# Shaping a minibinder against a cupin domain

A proline sits in a short strand of this target, just after a threonine and a phenylalanine, with charged loops nearby. The target is a cupin type-1 domain-containing protein from Micromonosporaceae, and the sequence may cover only one domain of it.

Target sequence: MQLRRLPVTSPPIPQGGGRVRSAAGELAKIVDGGSYRYLAYLEFLPEAGRPRGNHYHAARTETLYVISGRLRGVFLDLDSGERVEALLEAGDLVTLAPRCAHVFQALERAQAVELADRPYDPADTFPCAVSDAAS

Starting minibinder, 75 residues: DEQMRRLLPFFRNYLRFAAKVDRRNRGLYDEALARLEAASRRSPEAFRREARRAARLLRRFYDANGLGFDHPANL

This is the structural model for those sequences.
């Protein structure tokens, strides 16, 4: 997985992405170029303690951009065994390669968008418990 | 409704996972999968009914284990 924060810049926004703030609000250029076949909005609520994810994909590459709020992310690369935990906040962009198991848990109400290079494929979704390694 | 049957691999993956983790209730997950597979051969409506039952079972399993079950399909 790759994690970076989109920089807040003056216009124009670089091709690598970034955010500009003005009296009209914020514009975030999340991606510029590439091929994406899926876009979804996600809301995360901290109440009920229900995370999202605990799965991986064999073929799909996903990118999550955090609009607002705070998420705890847990990531496990199934090929290397590397496990990463990260705090995700507004402006954070995480790219999940195939076979990277992941879970997101809200620490406060959060909003995000998800991009992927492939349409949703239920046959390409595999369960994997990463949120509770002791179970 | 043809789109509904595309969910069979998802349910297969998840019910098999649940059966491995929750061995005391393995029969429930195995039965749910068998019913789904049979319904998928019968009709989209039959599959939808069994998929909703399987989704409730999986949600109960995931809630009991703190895993979160957020099914992307509109069931």
């Amino acid at each position: 997985m790759q994690l970076r924060r989109l920089p807040v810049t003056s216009p124009p926004i670089p091709q690598g992405g970034g955010r500009v703030r003005s009296a009209a609000g914020e514009l975030a250029k999340i991606v510029d170029g590439g091929s994406y076949r899926y876009l979804a909005y996600l809301e995360f609520l901290p109440e009920a303690g229900r995370p999202r994810g605990n799965h991986y994909h064999a073929a799909r590459t996903e990118t999550l951009y955090v609009i607002s709020g705070r998420l705890r992310g847990v990531f496990l690369d199934l090929d290397s065994g590397e496990r990463v935990e990260a705090l995700l906040e507004a402006g954070d962009l995480v790219t999940l390669a195939p076979r990277c198991a992941h879970v997101f848990q809200a620490l406060e109400r959060a909003q995000a968008v998800e991009l992927a290079d492939r349409p949703y494929d239920p046959a390409d979704t595999f369960p994997c418990a990463v949120s509770d390694a002791a179970s | 409704d043809e789109q509904m049957r595309r969910l069979l691999p998802f349910f297969r993956n998840y019910l098999r996972f649940a059966a491995k983790v929750d061995r005391r209730n393995r029969g429930l997950y195995d039965e749910a999968l068998a019913r789904l597979e049979a319904a998928s051969r019968r009709s989209p409506e039959a599959f939808r009914r069994e998929a909703r039952r399987a989704a409730r079972l999986l949600r109960r399993f995931y809630d009991a284990n703190g895993l979160g079950f957020d099914h992307p399909a509109n069931l």

All structures and binding outcomes here come from computation, and none is measured. Each design is made from the template, the best design so far, and compared with it. Substitutions are always in the binder.

## Helix 3 and the tail loop

What happens with Leu67Asn and Pro72Lys in the tail? Leu67 rests on target Ala129 and hydrogen-bonds through its backbone to target Asn54, while Pro72 lies against target Tyr120.

Result: Predicted binding is about the same, so the template stays. Asn67 packs against target Asn54 and Ala129, and Lys72 finds no lasting partner. Binder Asp70 loses its salt bridge to target Arg52, but new contacts, including a hydrogen bond from binder Asn74 to target Tyr120, may compensate.

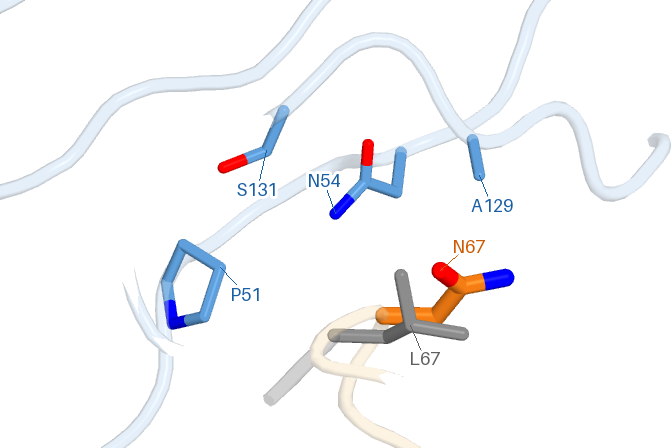
Leu67Asn near target Asn54 and Ala129, with the old side chain gray, the new one orange and target residues blue. These views use one predicted model apiece and draw its polar contacts as dashes; the description keeps to bonds found in a majority of the models.

How does Asp63Glu with Leu67Met fare? Asp63, in helix 3, forms a salt bridge with target Arg50, and Leu67 meets target Asn54 and Ala129.

Result: There is little change in predicted binding, and neither substitution is kept. Glu63 only grazes target Arg50, and Met67 brushes target Arg50, Asn54 and Ala129. The original contacts seem to contribute little here.

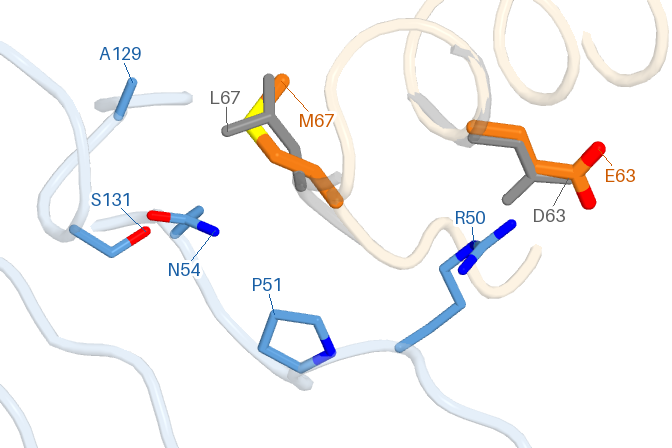
Asp63Glu and Leu67Met near target Arg50, Asn54 and Ala129.

What does Arg59His do, at a helix 3 position with no steady target contact?

Result: Predicted binding holds level, and the template is unchanged. His59 just reaches target Arg50, probably too lightly to matter.

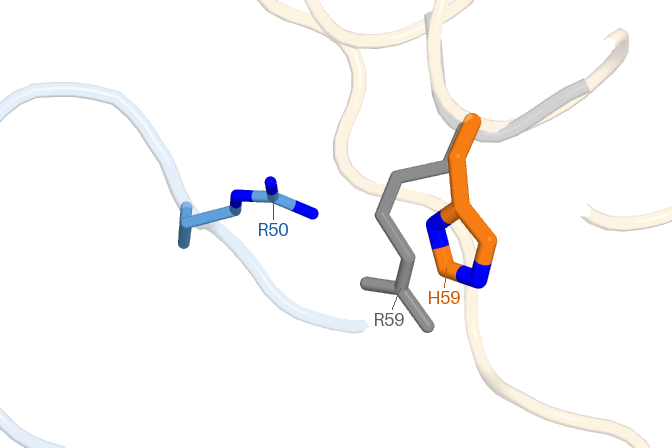
Arg59His beside target Arg50.

## Helix 1 and the surrounding positions

What follows from Tyr14Leu with Arg59Phe? Tyr14, in helix 1, packs against target Thr125 and Pro127, while Arg59 has no regular partner.

Result: Predicted binding is weaker, and the pair is dropped. The binder cannot be placed with confidence. Aromatic rings stack well on proline, so losing the tyrosine is a plausible cause, though Phe59 may share the blame.

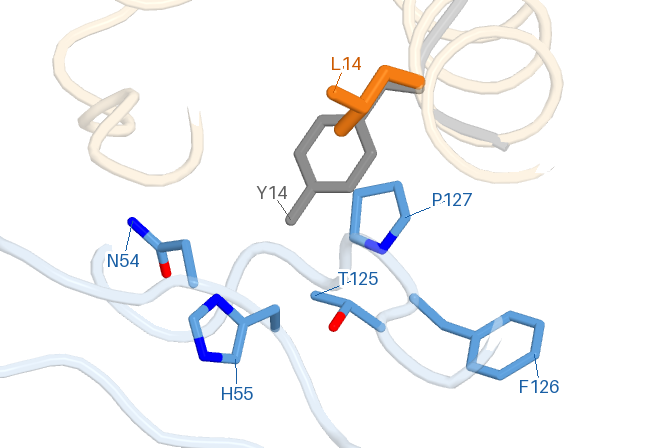
Tyr14Leu near target Thr125, Phe126 and Pro127.

How do Arg6Tyr and Phe17Lys affect helix 1? Arg6 hydrogen-bonds to the backbone of target Tyr120, and Phe17 covers target Pro127.

Result: The design has weaker predicted binding and is set aside. No reliable pose emerges. Either the lost arginine or the exchange of a nonpolar ring for a charge could be responsible.

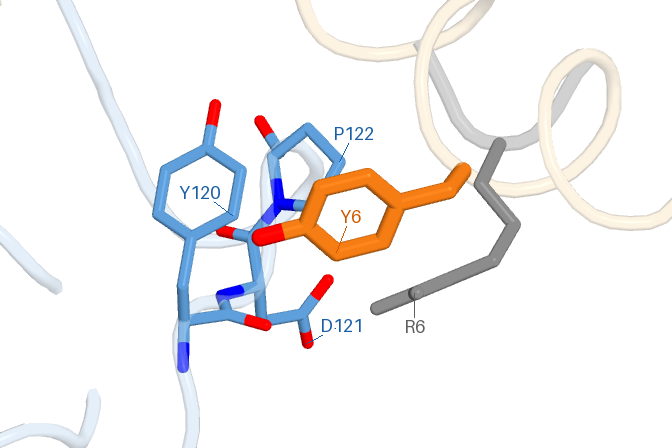
Arg6Tyr, laid onto the template's pose, near target Tyr120, Asp121 and Pro122.

What about Leu7Ile with Asp63His? Leu7 packs against target Pro122, and Asp63 pairs with target Arg50.

Result: Predicted binding is essentially unchanged, so the template stands. Ile7 skims target Pro122, and His63 has no steady contact, again suggesting that this salt bridge is dispensable.

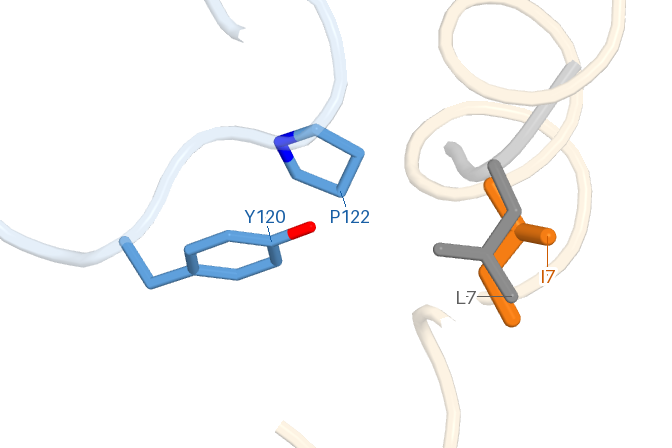
Leu7Ile near target Tyr120 and Pro122.

What comes of His71Arg, at a tail position that makes no lasting contact with the target?

Result: Predicted binding is stronger, and this design becomes the template. Arg71 has no steady partner either. Binder Asn13 loses its hydrogen bond to the backbone of target Thr125, and binder Leu67 its packing on target Ala129. The contacts do not explain the gain.

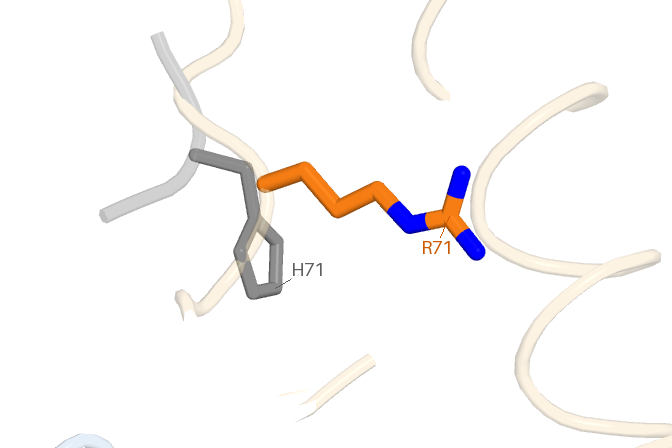
His71Arg, with no target residue close enough to be drawn.

## Along the target strand and its adjoining loop

How does the binder respond to Asn13Ser with Gly68Ile? Asn13, in helix 1, rests against target Phe126, and Gly68, in the tail, lightly touches target Arg50, Pro51 and Gly53.

Result: Predicted binding is much weaker, and both are discarded. The binder's position is uncertain. Serine may be too short to reach the strand, or isoleucine may crowd a place suited to glycine.

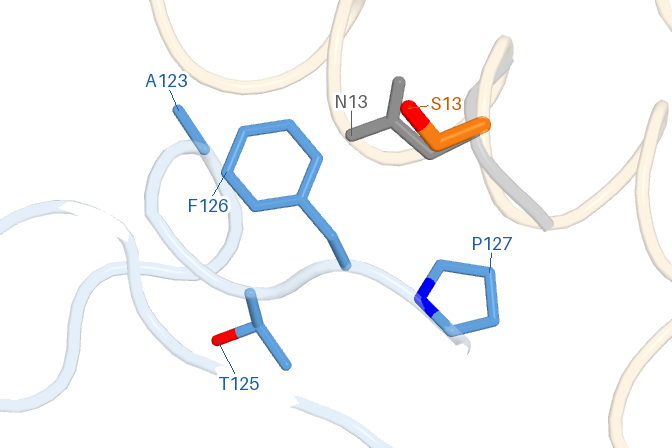
Asn13Ser near target Ala123, Thr125 and Phe126.

What happens when Asn13Arg accompanies Tyr14Gln? Asn13 contacts target Phe126, and Tyr14 lies over target Thr125 and Pro127.

Result: The pair gives far weaker predicted binding and is not kept. There is no dependable pose to inspect. Tyr14 is absent from another weakened design too, which casts suspicion on losing its ring.

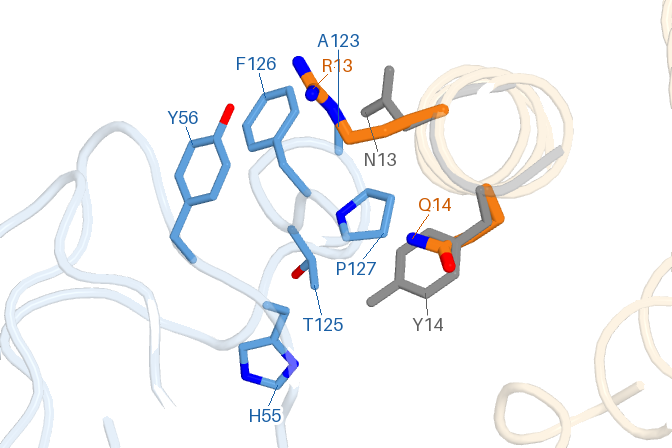
Asn13Arg and Tyr14Gln, laid onto the template's pose, near target Thr125, Phe126 and Pro127.

And when Asn13Arg accompanies Val21Arg? Asn13 again starts against target Phe126, while Val21, farther along helix 1, has no steady contact.

Result: Predicted binding is much stronger, and both substitutions enter the template. Arg13 hydrogen-bonds to the backbone of target Ala123 and Thr125 and packs against target Phe126 and Pro127. Arg21 forms a salt bridge with target Asp132, while binder Pro9 stops packing on target Ala123.

Arginine probably suits position 13 because its long stem can lie along rings while its tip donates hydrogen bonds to backbone carbonyls. The credit cannot be divided between the two arginines, but the result points toward Tyr14Gln as the previous design's problem.

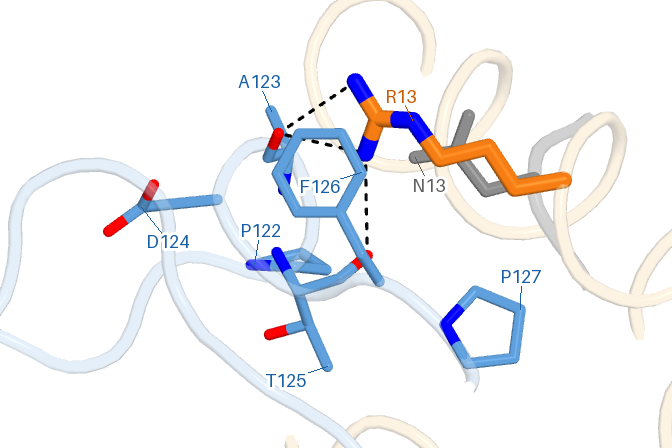
Asn13Arg near target Ala123, Thr125, Phe126 and Pro127.

What is the effect of Arg6Glu with Phe17Ile? Arg6 now forms a salt bridge with target Asp121, packs on target Pro122 and shares a backbone hydrogen bond with target Ala123. Phe17 covers target Pro127.

Result: Much weaker binding is predicted, so the template remains. The complex cannot be modelled confidently. Glutamate could repel target Asp121, and isoleucine lacks a flat face for target Pro127, so either may contribute.

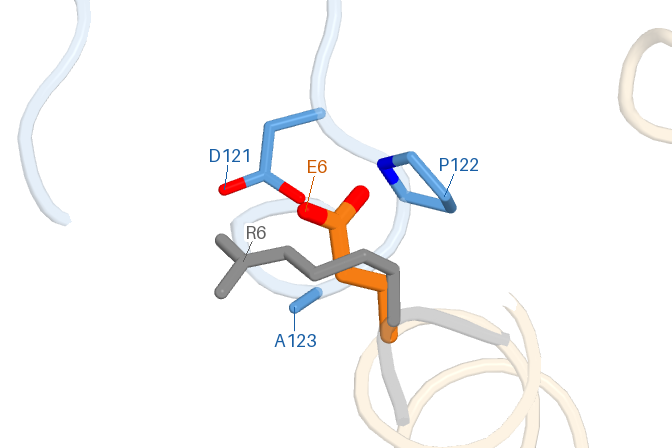
Arg6Glu, laid onto the template's pose, near target Asp121, Pro122 and Ala123.

How does Arg13Tyr with Asp70Gln turn out? Arg13 bonds to target Ala123 and Thr125 and lies along target Phe126 and Pro127. Asp70 grazes target Arg52, Gly53 and His55.

Result: Predicted binding is far weaker, and the pair is rejected. No trustworthy pose is found. Tyrosine probably cannot reproduce arginine's hydrogen bonds, although removing a negative charge near target Arg52 may also count.

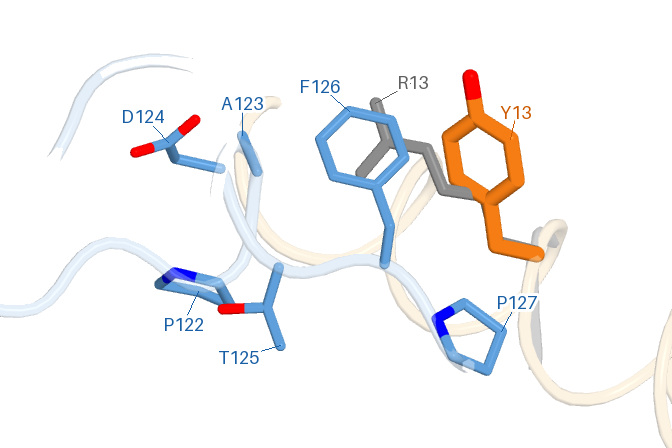
Arg13Tyr, laid onto the template's pose, near target Ala123, Thr125 and Phe126.

What do Phe10Gly and Arg13Asn do together? Phe10 packs against target Pro122 and Thr125, beside Arg13's hold on target Ala123 and Thr125 through Pro127.

Result: They leave predicted binding much weaker and are not carried forward. Gly10 scarcely touches target Pro122 and Ala123. Asn13 keeps the bond to target Thr125 and contact with target Phe126, but misses the other two partners. Binder Arg6 shifts its hydrogen bonding from target Ala123 to Tyr120. Reduced coverage probably matters, and glycine may also loosen the helix.

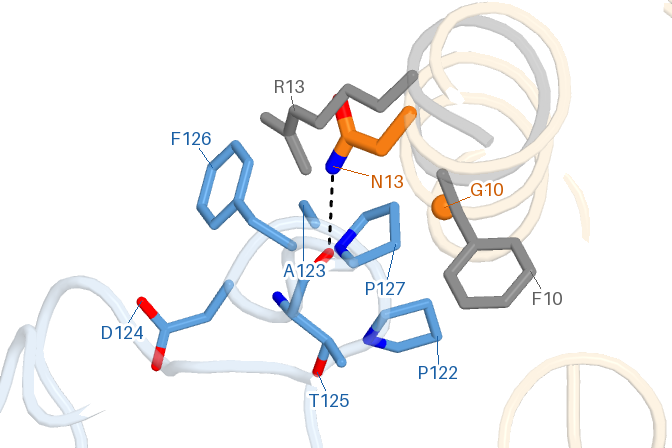
Phe10Gly and Arg13Asn near target Pro122, Thr125 and Phe126.

What about Arg13His with Tyr14Leu? Both original residues lie along target Thr125, Phe126 and Pro127, and Arg13 also bonds to target Ala123.

Result: Predicted binding is again much weaker, leaving the template as it is. The binder has no convincing placement. Histidine lacks arginine's reach and leucine lacks tyrosine's ring, and either loss could explain it.

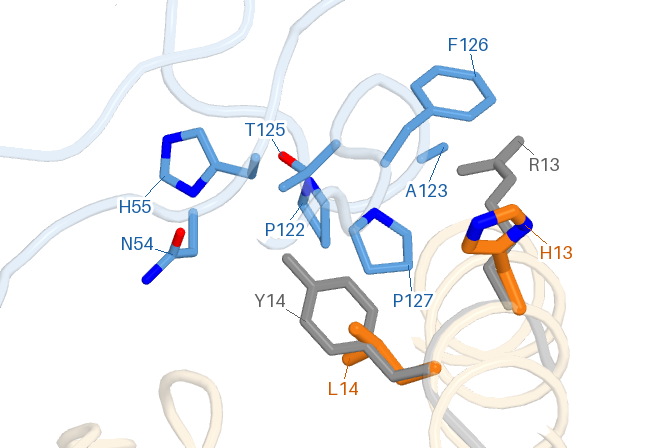
Arg13His and Tyr14Leu, laid onto the template's pose, near target Thr125, Phe126 and Pro127.

## The flanks of the site

What follows from Arg21Ile with Arg59His? Arg21 pairs with target Asp132, while Arg59 now sits near the like charge of target Arg50.

Result: Far weaker binding is predicted, and neither is adopted. The pose is unresolved. Arg59His was neutral in the starting design, so losing Arg21 is the likelier cause, although the template has since changed.

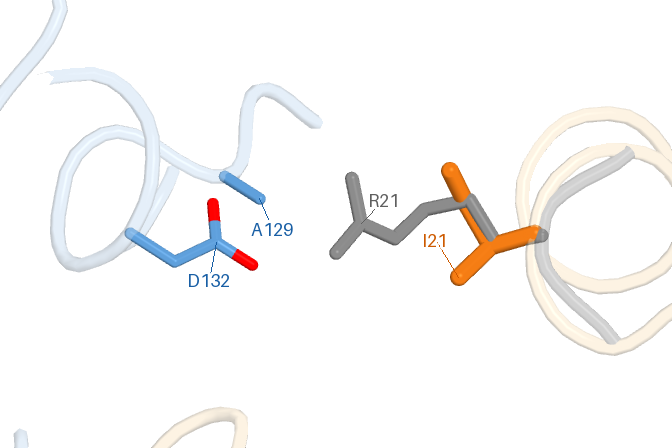
Arg21Ile, laid onto the template's pose, near target Ala129 and Asp132.

How does the tail take Leu67Phe with Gly68Ala? Leu67's backbone hydrogen-bonds to target Asn54, and Gly68 brushes target Pro51 and Gly53.

Result: Predicted binding is much weaker, so the template stays. Phe67 packs against target Asn54 without that bond. Ala68 makes a backbone hydrogen bond to target Pro51 and packs on target Arg52, while binder Arg6 loses its bond to target Ala123. The added bulk may shift the binder unfavorably despite the new contacts.

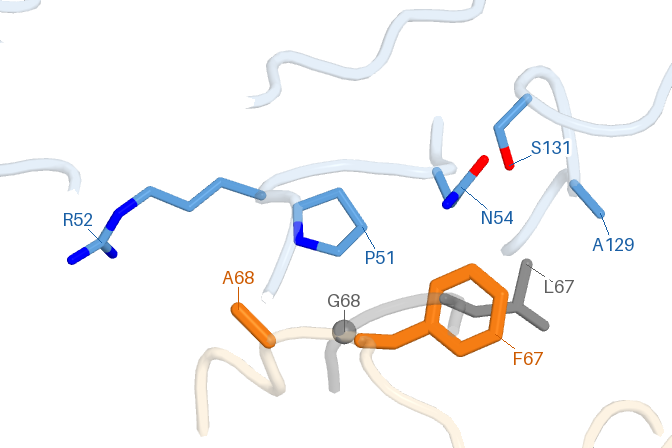
Leu67Phe and Gly68Ala near target Pro51, Arg52 and Asn54.

What does Arg59Trp do alone, replacing the positive charge next to target Arg50?

Result: It makes predicted binding much weaker and is dropped. No pose is assigned with confidence. Removing a like charge might seem helpful, but the large ring may crowd this edge or disturb the binder's fold.

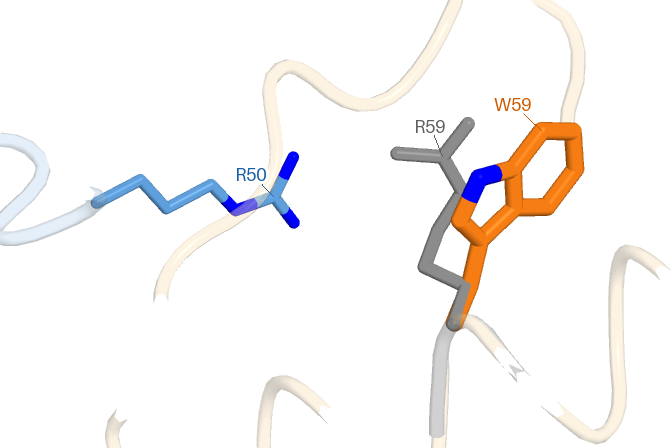
Arg59Trp, laid onto the template's pose, beside target Arg50.

What comes of Tyr62Phe with Asn74Asp? Tyr62, in helix 3, grazes target Pro127, and Asn74, in the tail, grazes target Pro122.

Result: Predicted binding is stronger, and the design becomes the template. Neither new residue contacts the target steadily, so the contacts leave the gain unexplained.

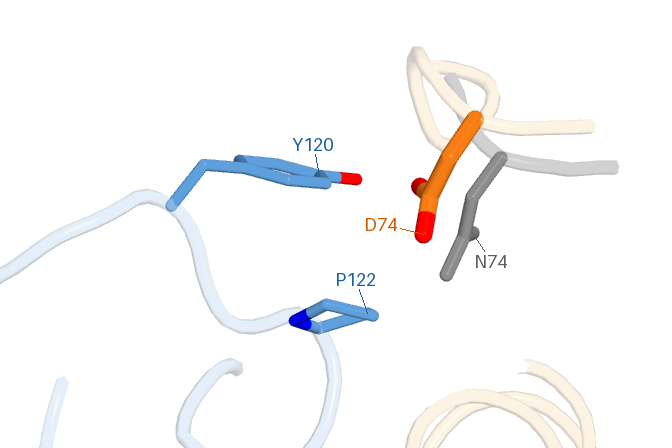
Asn74Asp near target Tyr120 and Pro122.

## The whole interface

The best design overall carries Asn13Arg, Val21Arg, Tyr62Phe, His71Arg and Asn74Asp. Its predicted binding is much stronger than the starting design's, and its interface is modelled with confidence.

Final sequence: DEQMRRLLPFFRRYLRFAAKRDRRNRGLYDEALARLEAASRRSPEAFRREARRAARLLRRFFDANGLGFDRPADL

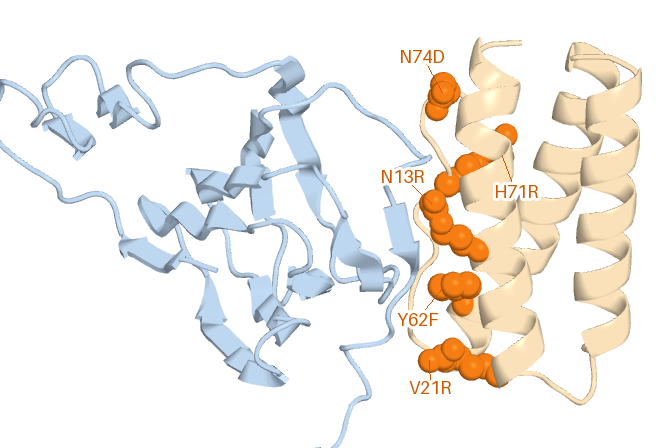
The final complex, with the target pale blue, the binder pale orange and side chains that differ from the start as orange spheres.

The predictions favor a helix lying along target Asp121 to Pro127. On the binder, they favor arginine at 6 to pair with target Asp121, and arginine at 13 to bond to the target backbone. Binder Leu7 and Phe10 cover target Pro122, while the rings of binder Tyr14 and Phe17 cover target Pro127. Arginine also appears useful at binder position 21, although its salt bridge to target Asp132 is not among the final model's steady contacts. Most of these preferences rest on paired substitutions.

Binder Asp63, Leu67 and Asp70 add contacts around target Arg50 to Asn54, and positions 63 and 67 tolerate some change in the starting design. The predictions argue against tryptophan at binder position 59 and, less certainly, against enlarging Gly68, placing an acid at 6, or removing the rings at 10, 14 and 17.